# Designing a minibinder for a Vibrio lamin tail domain-containing protein

The target is a lamin tail domain-containing protein from an unclassified Vibrio, possibly just one domain of it.

Target sequence: MDTLIKPSILALTIASALSANANAEIIISQYVEGGSYNKAVEIANTGDAAVTLTGYELAKSSNGGGTWGSKIDLSQVTLQAKQVFVLAHGDASDAIKAVADQTDKNVANFNGDVPLALLKDGEVHDMVGVMGGVAFGKDATLVRNGDALTPSATFQSSQWTTLAKDNIDGLGELNAAEPPAAFVCEVDGHAPT

Starting minibinder sequence: QSPERRARHRLIARIQRRLARSLATLAANAGKKKTKESVKQERKDKKARALMLRVIGKLEAQD

Structure prediction before any mutation:
Amino acid sequence: MDTLIKPSILALTIASALSANANAEIIISQYVEGGSYNKAVEIANTGDAAVTLTGYELAKSSNGGGTWGSKIDLSQVTLQAKQVFVLAHGDASDAIKAVADQTDKNVANFNGDVPLALLKDGEVHDMVGVMGGVAFGKDATLVRNGDALTPSATFQSSQWTTLAKDNIDGLGELNAAEPPAAFVCEVDGHAPT
Amino acid sequence: QSPERRARHRLIARIQRRLARSLATLAANAGKKKTKESVKQERKDKKARALMLRVIGKLEAQD
Repeated sequence: MDTLIKPSILALTIASALSANANAEIIISQYVEGGSYNKAVEIANTGDAAVTLTGYELAKSSNGGGTWGSKIDLSQVTLQAKQVFVLAHGDASDAIKAVADQTDKNVANFNGDVPLALLKDGEVHDMVGVMGGVAFGKDATLVRNGDALTPSATFQSSQWTTLAKDNIDGLGELNAAEPPAAFVCEVDGHAPT
Repeated sequence: QSPERRARHRLIARIQRRLARSLATLAANAGKKKTKESVKQERKDKKARALMLRVIGKLEAQD
């Protein structure tokens, strides 16, 4: 006779644990604060499975004072493994817009002193920059380090590499910008394991 | 080969991959029923493809 629930419950439990880890793989991977309107933000799926960004928003701080103002709803975006989503200012250069998935003049409009966050169900999932008017990203391109691809609700500048203003060499693909020195083919800065 | 030329070629390649994805979407949607939303989205995608081709052309001309 059918003991139909027990095998299904076990399989569901395993799947639920794996599903919880999938949400940890969505991050902000690049922040471009270039000249004029050359502003862009890149979001990446660092994992090996497609993720639909249900419940995700990209938010810009209203004024650096602890609240979130302008937001882009990402709920309909599906990112394949290692795929990125690029939001750019609508008046950004043609080169930036050629690698952008969407334009927006509110969220992708910043001057390096108001943070942006990925919100998941209204909670900060990953963050670039700090509140309080600090010029964390002025005249710079910030690229998430290849050994720091885990979401962090608190901005840590050590997780990012600062590139020159207007440098978009890595925009539009995950891990396209490499450290200028030696290339390392492992995670966390250790030799391959 | 200069660092600037390598960066230009990497950008061309990224744009080409994005163009290929957009064309694959267009092909996958061939024969599907059009909606007001799908027509609006294809208009945006067509403009994006035109921009990609223009930028690729400008970058290639620098070689």

All structures and binding effects here are computed rather than measured, so they may be mistaken.

## Round 1: What does M to D at binder position 52 do?

Result: Computed binding goes down sharply, and the starting sequence remains the working design. M52, on the binder's second helix, only grazes target A98, yet with aspartate the binder cannot be placed reliably. So light a contact does not explain the loss, though a negative charge may be unwelcome beside this acidic target.

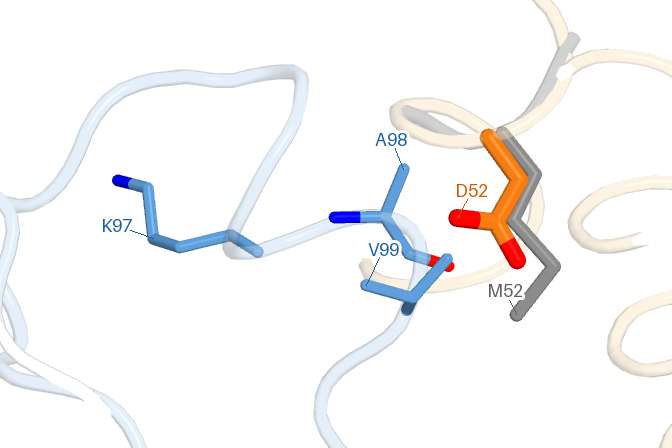
M to D at position 52, overlaid on the earlier pose near target K97, A98 and V99, with the old side chain gray, the new one orange and target residues blue. In every panel, a dashed line is a polar contact in that particular model; some don't hold up in repeat predictions, and the text doesn't count them.

## Round 2: What about R to K at position 17 with R to Y at position 18?

Result: The pair is predicted to impair binding severely and is dropped. On the binder's first helix, R17 forms a salt bridge with target E173. R18 forms one with D101, packs against V99 and hydrogen-bonds to the backbone of V99 and G172. The variant has no dependable pose, and the two effects cannot be separated.

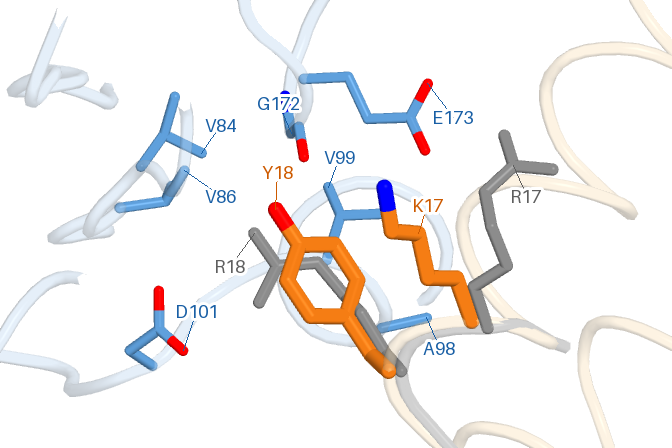
R to K at 17 and R to Y at 18, overlaid on the earlier pose near target V99, D101, G172 and E173.

## Round 3: Does R to N at position 54 matter?

Result: Computed binding is essentially unchanged, and R54 stays. This second-helix arginine has no lasting contact with the target, and asparagine merely brushes target D94, so there seems little to lose or gain.

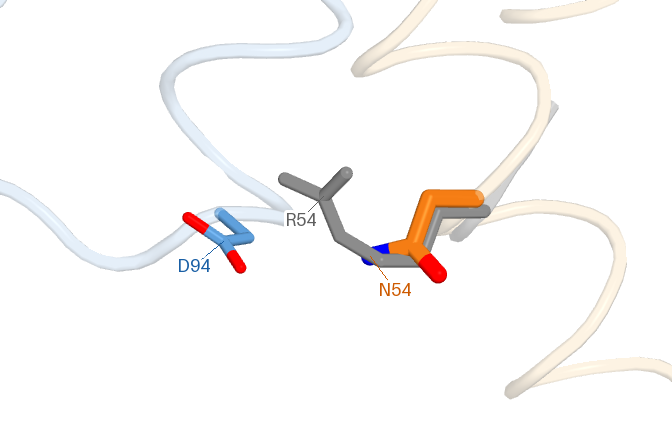
R to N at position 54, with target D94.

## Round 4: How do R to K at position 10 and R to S at position 21 fare together?

Result: The variant scores below the working design in predicted binding and is set aside. These first-helix arginines lightly touch target D169 and Q83, respectively, and neither replacement holds a contact. Shorter reach may be the cause, but either change could be responsible.

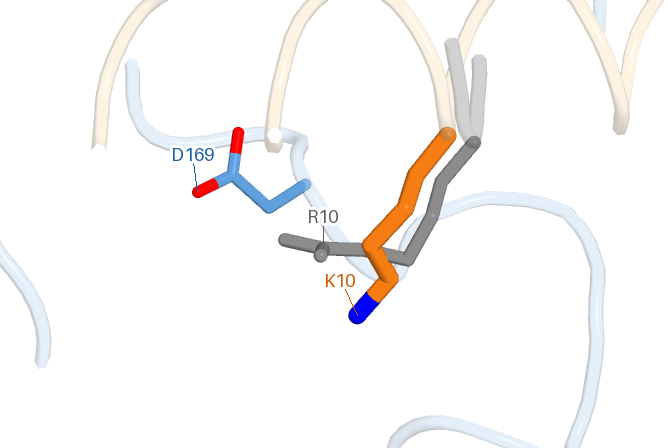
R to K at position 10, with target D169.

## Round 5: What follows from R to M at position 17 and R to I at position 18?

Result: This variant is predicted to bind much worse, so both arginines stay. No reliable pose emerges. Hydrophobic side chains can neither pair with target E173 and D101 nor donate R18's hydrogen bonds, which plausibly accounts for the combined loss.

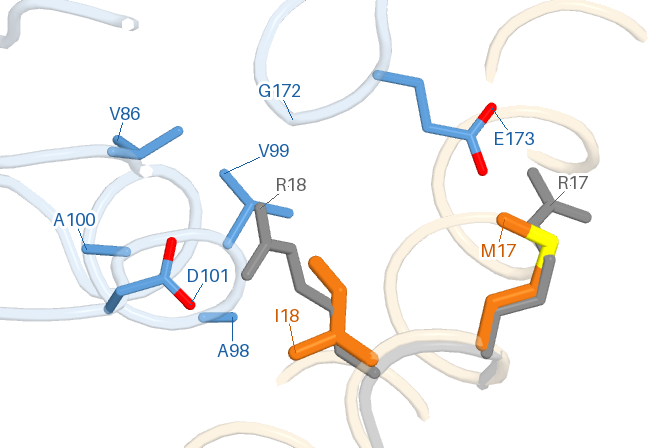
R to M at 17 and R to I at 18, overlaid on the earlier pose near target V99, D101, G172 and E173.

## Round 6: What happens with R to E at position 21?

Result: Computed binding goes down, and the working design keeps R21. Its faint contact with target Q83 disappears. Elsewhere, binder R14 gains a salt bridge with target E173, while R18 loses its hydrogen bond to G172. Both variants lacking R21 fare worse, hinting that its charge or reach helps seat the helix.

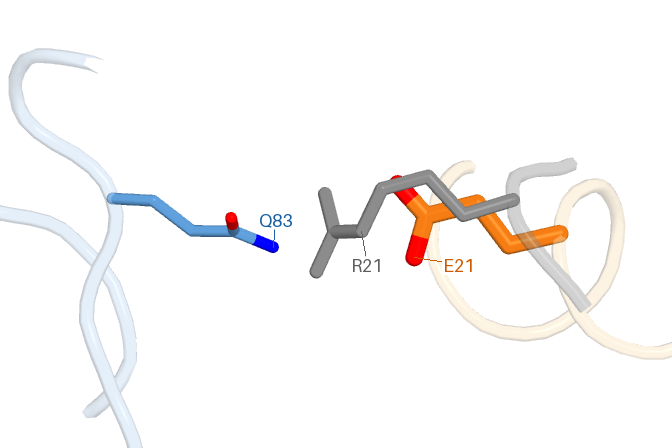
R to E at position 21, with target Q83.

## Round 7: What does R to H at position 18 do alone?

Result: It is predicted to impair binding heavily and is discarded. The binder's placement becomes uncertain even with R17 intact. Histidine is shorter than arginine and mostly neutral, so it probably cannot link target D101 with the backbone of V99 and G172.

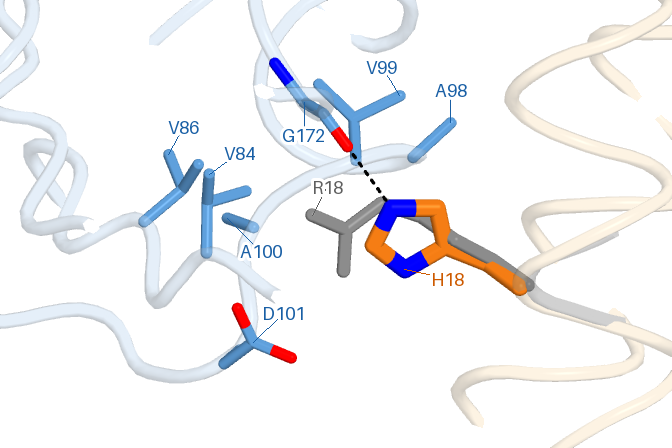
R to H at position 18, with target V99, D101 and G172.

## Round 8: How does L to Y at position 51 play out?

Result: Tyrosine is predicted to improve binding, and this variant becomes the working design. L51, on the second helix, rests against D94 and K97 of a target helix. Y51 keeps those contacts, extends to A98 and hydrogen-bonds to D94. Binder L11 also settles against target A95, and R14 against D169. The broad ring seems to cover this surface more fully.

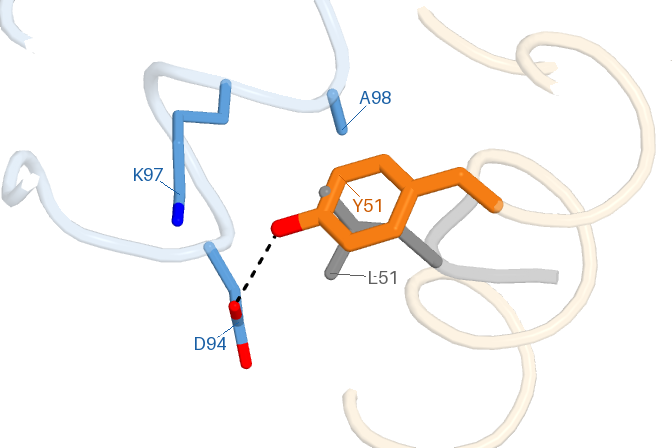
L to Y at position 51, with target D94, K97 and A98.

## Round 9: What comes of K to P at position 33?

Result: The variant scores about level with the working design in predicted binding, and K33 is retained. Neither residue steadily touches the target from this binder loop, which apparently tolerates proline's rigid backbone.

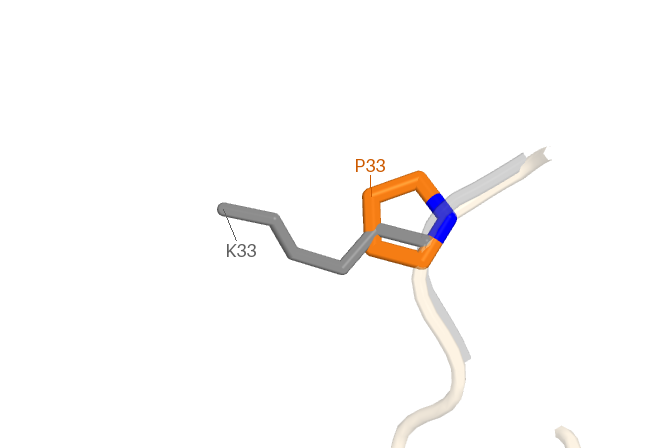
K to P at position 33, with the old binder overlaid on the new pose and no target residue close enough to draw.

## Round 10: What is the effect of R to H at position 10?

Result: Computed binding drops steeply, so R10 stays. In the current working design it forms a salt bridge with target D169, whereas histidine makes no stable contact. Since lysine also failed to hold contact in round 4, arginine's reach may matter alongside its charge.

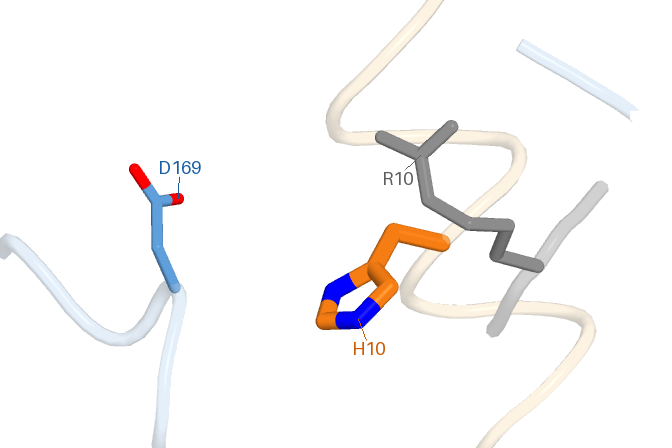
R to H at position 10, with target D169.

## Round 11: Where does R to I at position 14 lead?

Result: The variant is predicted to bind worse and is not kept. From the first helix, R14 hydrogen-bonds to the backbone of I168, D169 and L171 in a target loop, and leans on D169 and E173. Isoleucine nestles against G170, G172 and E173, but its side chain cannot donate hydrogen bonds. Packing alone appears a poor substitute.

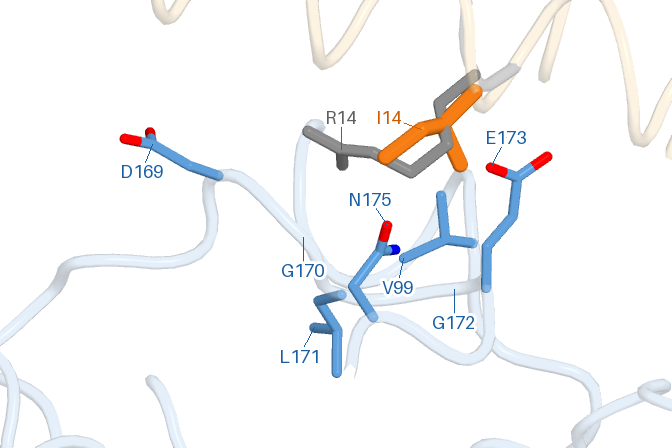
R to I at position 14, with the target loop from D169 to E173.

## Round 12: How about K to H at position 58?

Result: Histidine is predicted to impair binding, leaving the working design unchanged. K58, on the second helix, forms a salt bridge with target D94, while H58 has no persistent contact. Losing that charge pair is the likely cost.

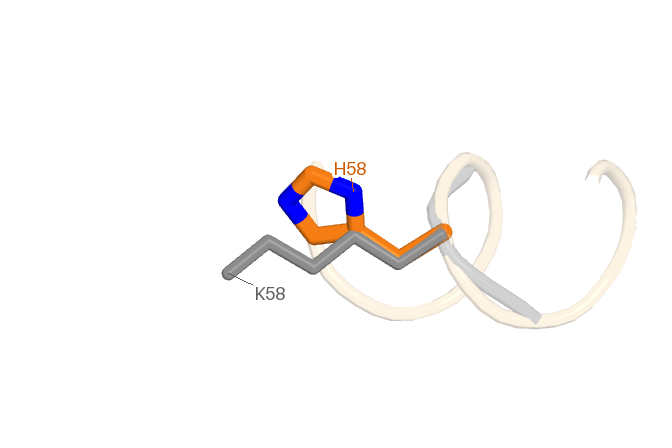
K to H at position 58, with the old binder overlaid on the new pose and no target residue close enough to draw.

## Round 13: What does I to L at position 15 change?

Result: This variant scores far below the working design in predicted binding, so I15 remains. Both side chains sit against target A98, but with leucine the binder shifts. The shared contact does not explain the drop; perhaps isoleucine's branching near the backbone sets how the first helix rests on the target.

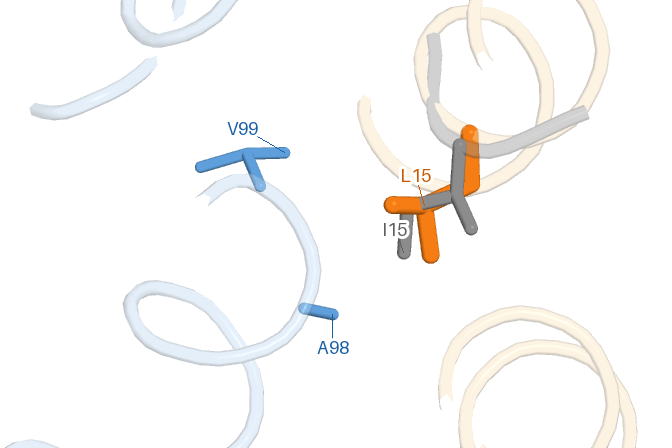
I to L at position 15, with target A98 and V99.

## Round 14: What happens with R to A at position 18?

Result: Computed binding goes down by a wide margin, and R18 is kept. The links to target V99, D101 and G172 vanish, and the binder adopts another pose, with A18 against target D48. Every variant lacking R18 has lost the original placement, suggesting that this arginine anchors it.

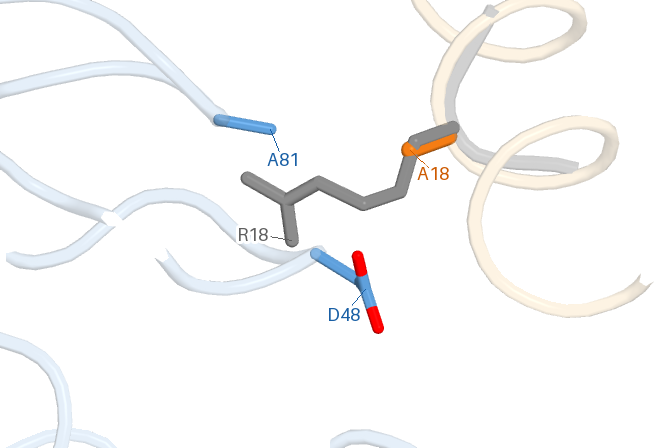
R to A at position 18, with the old binder overlaid on the new pose near target D48 and A81.

## Round 15: How does Y to F at position 51 compare?

Result: Phenylalanine is predicted to bind better, and it enters the working design. It gives up the hydrogen bond to target D94 but still lies against D94, K97 and A98. This suggests that the gain in round 8 came from the ring. The hydroxyl may cost more to pull out of water than its hydrogen bond repays.

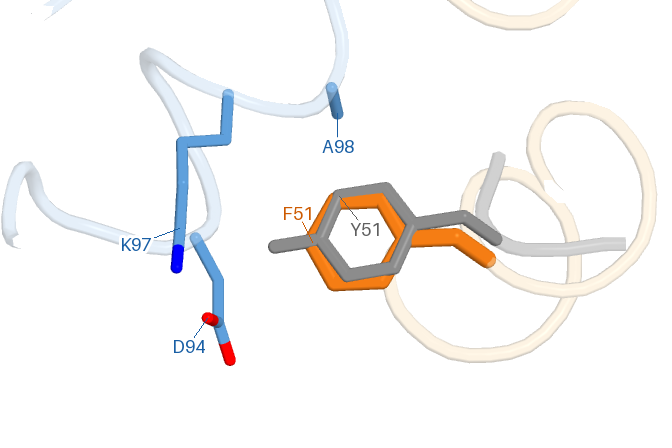
Y to F at position 51, with target D94, K97 and A98.

## Round 16: What do R to Q at position 6 and E to R at position 60 do together?

Result: Computed binding goes up, and both replacements join the working design. Position 6 is on the first helix and position 60 on the second, and neither holds a target contact before or after. Binder R14 does gain a salt bridge with target D169. The effect appears indirect and cannot be credited to either replacement alone.

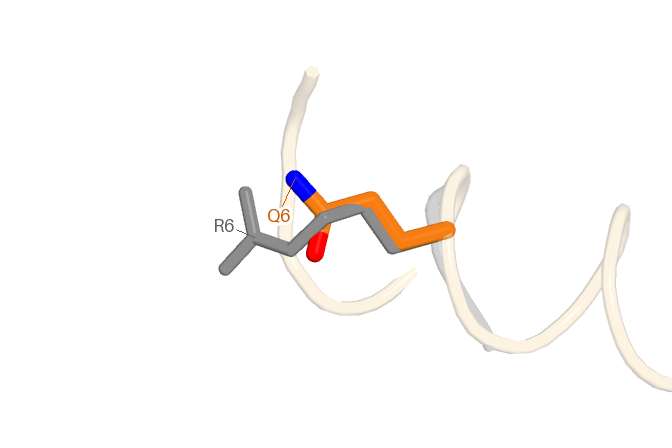
R to Q at position 6, with no target residue close enough to draw.

## The final design

The best design overall carries R to Q at position 6, L to F at position 51 and E to R at position 60. It is predicted to bind far better than the start, with a confidently modelled interface.

Final sequence: QSPERQARHRLIARIQRRLARSLATLAANAGKKKTKESVKQERKDKKARAFMLRVIGKLRAQD

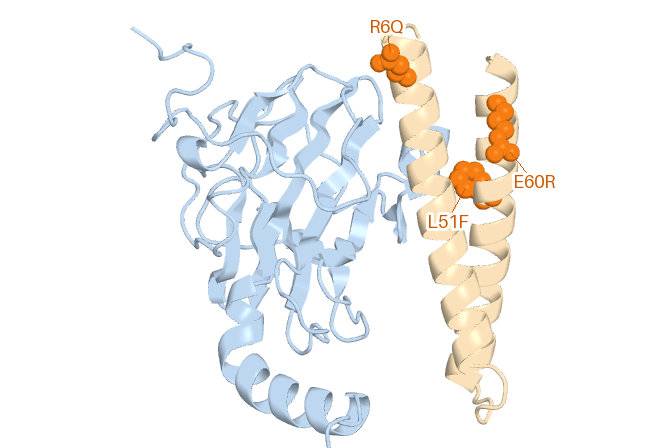
The final complex, with the target pale blue, the binder pale orange and side chains that differ from the start as orange spheres.

## What this target wants from a binder

The predictions favor long, positively charged side chains facing the target's acidic loops. On the binder's first helix, R10 pairs with target D169, R14 engages D169 and the loop backbone, and R18 connects D101 with the backbone of V99 and G172. R17 pairs with E173, though it was never replaced alone.

Against the target helix, they favor close hydrophobic packing: isoleucine at binder position 15 on A98, and an aromatic ring at 51 across D94, K97 and A98, with phenylalanine ahead of tyrosine. Binder K58 adds a salt bridge to D94. L11 and V55 complete the modelled patch but were not varied.

The changes to avoid, by these predictions, are shorter or uncharged residues at binder positions 10, 14, 18 and 58, leucine at 15, and the acidic replacements at 21 and 52.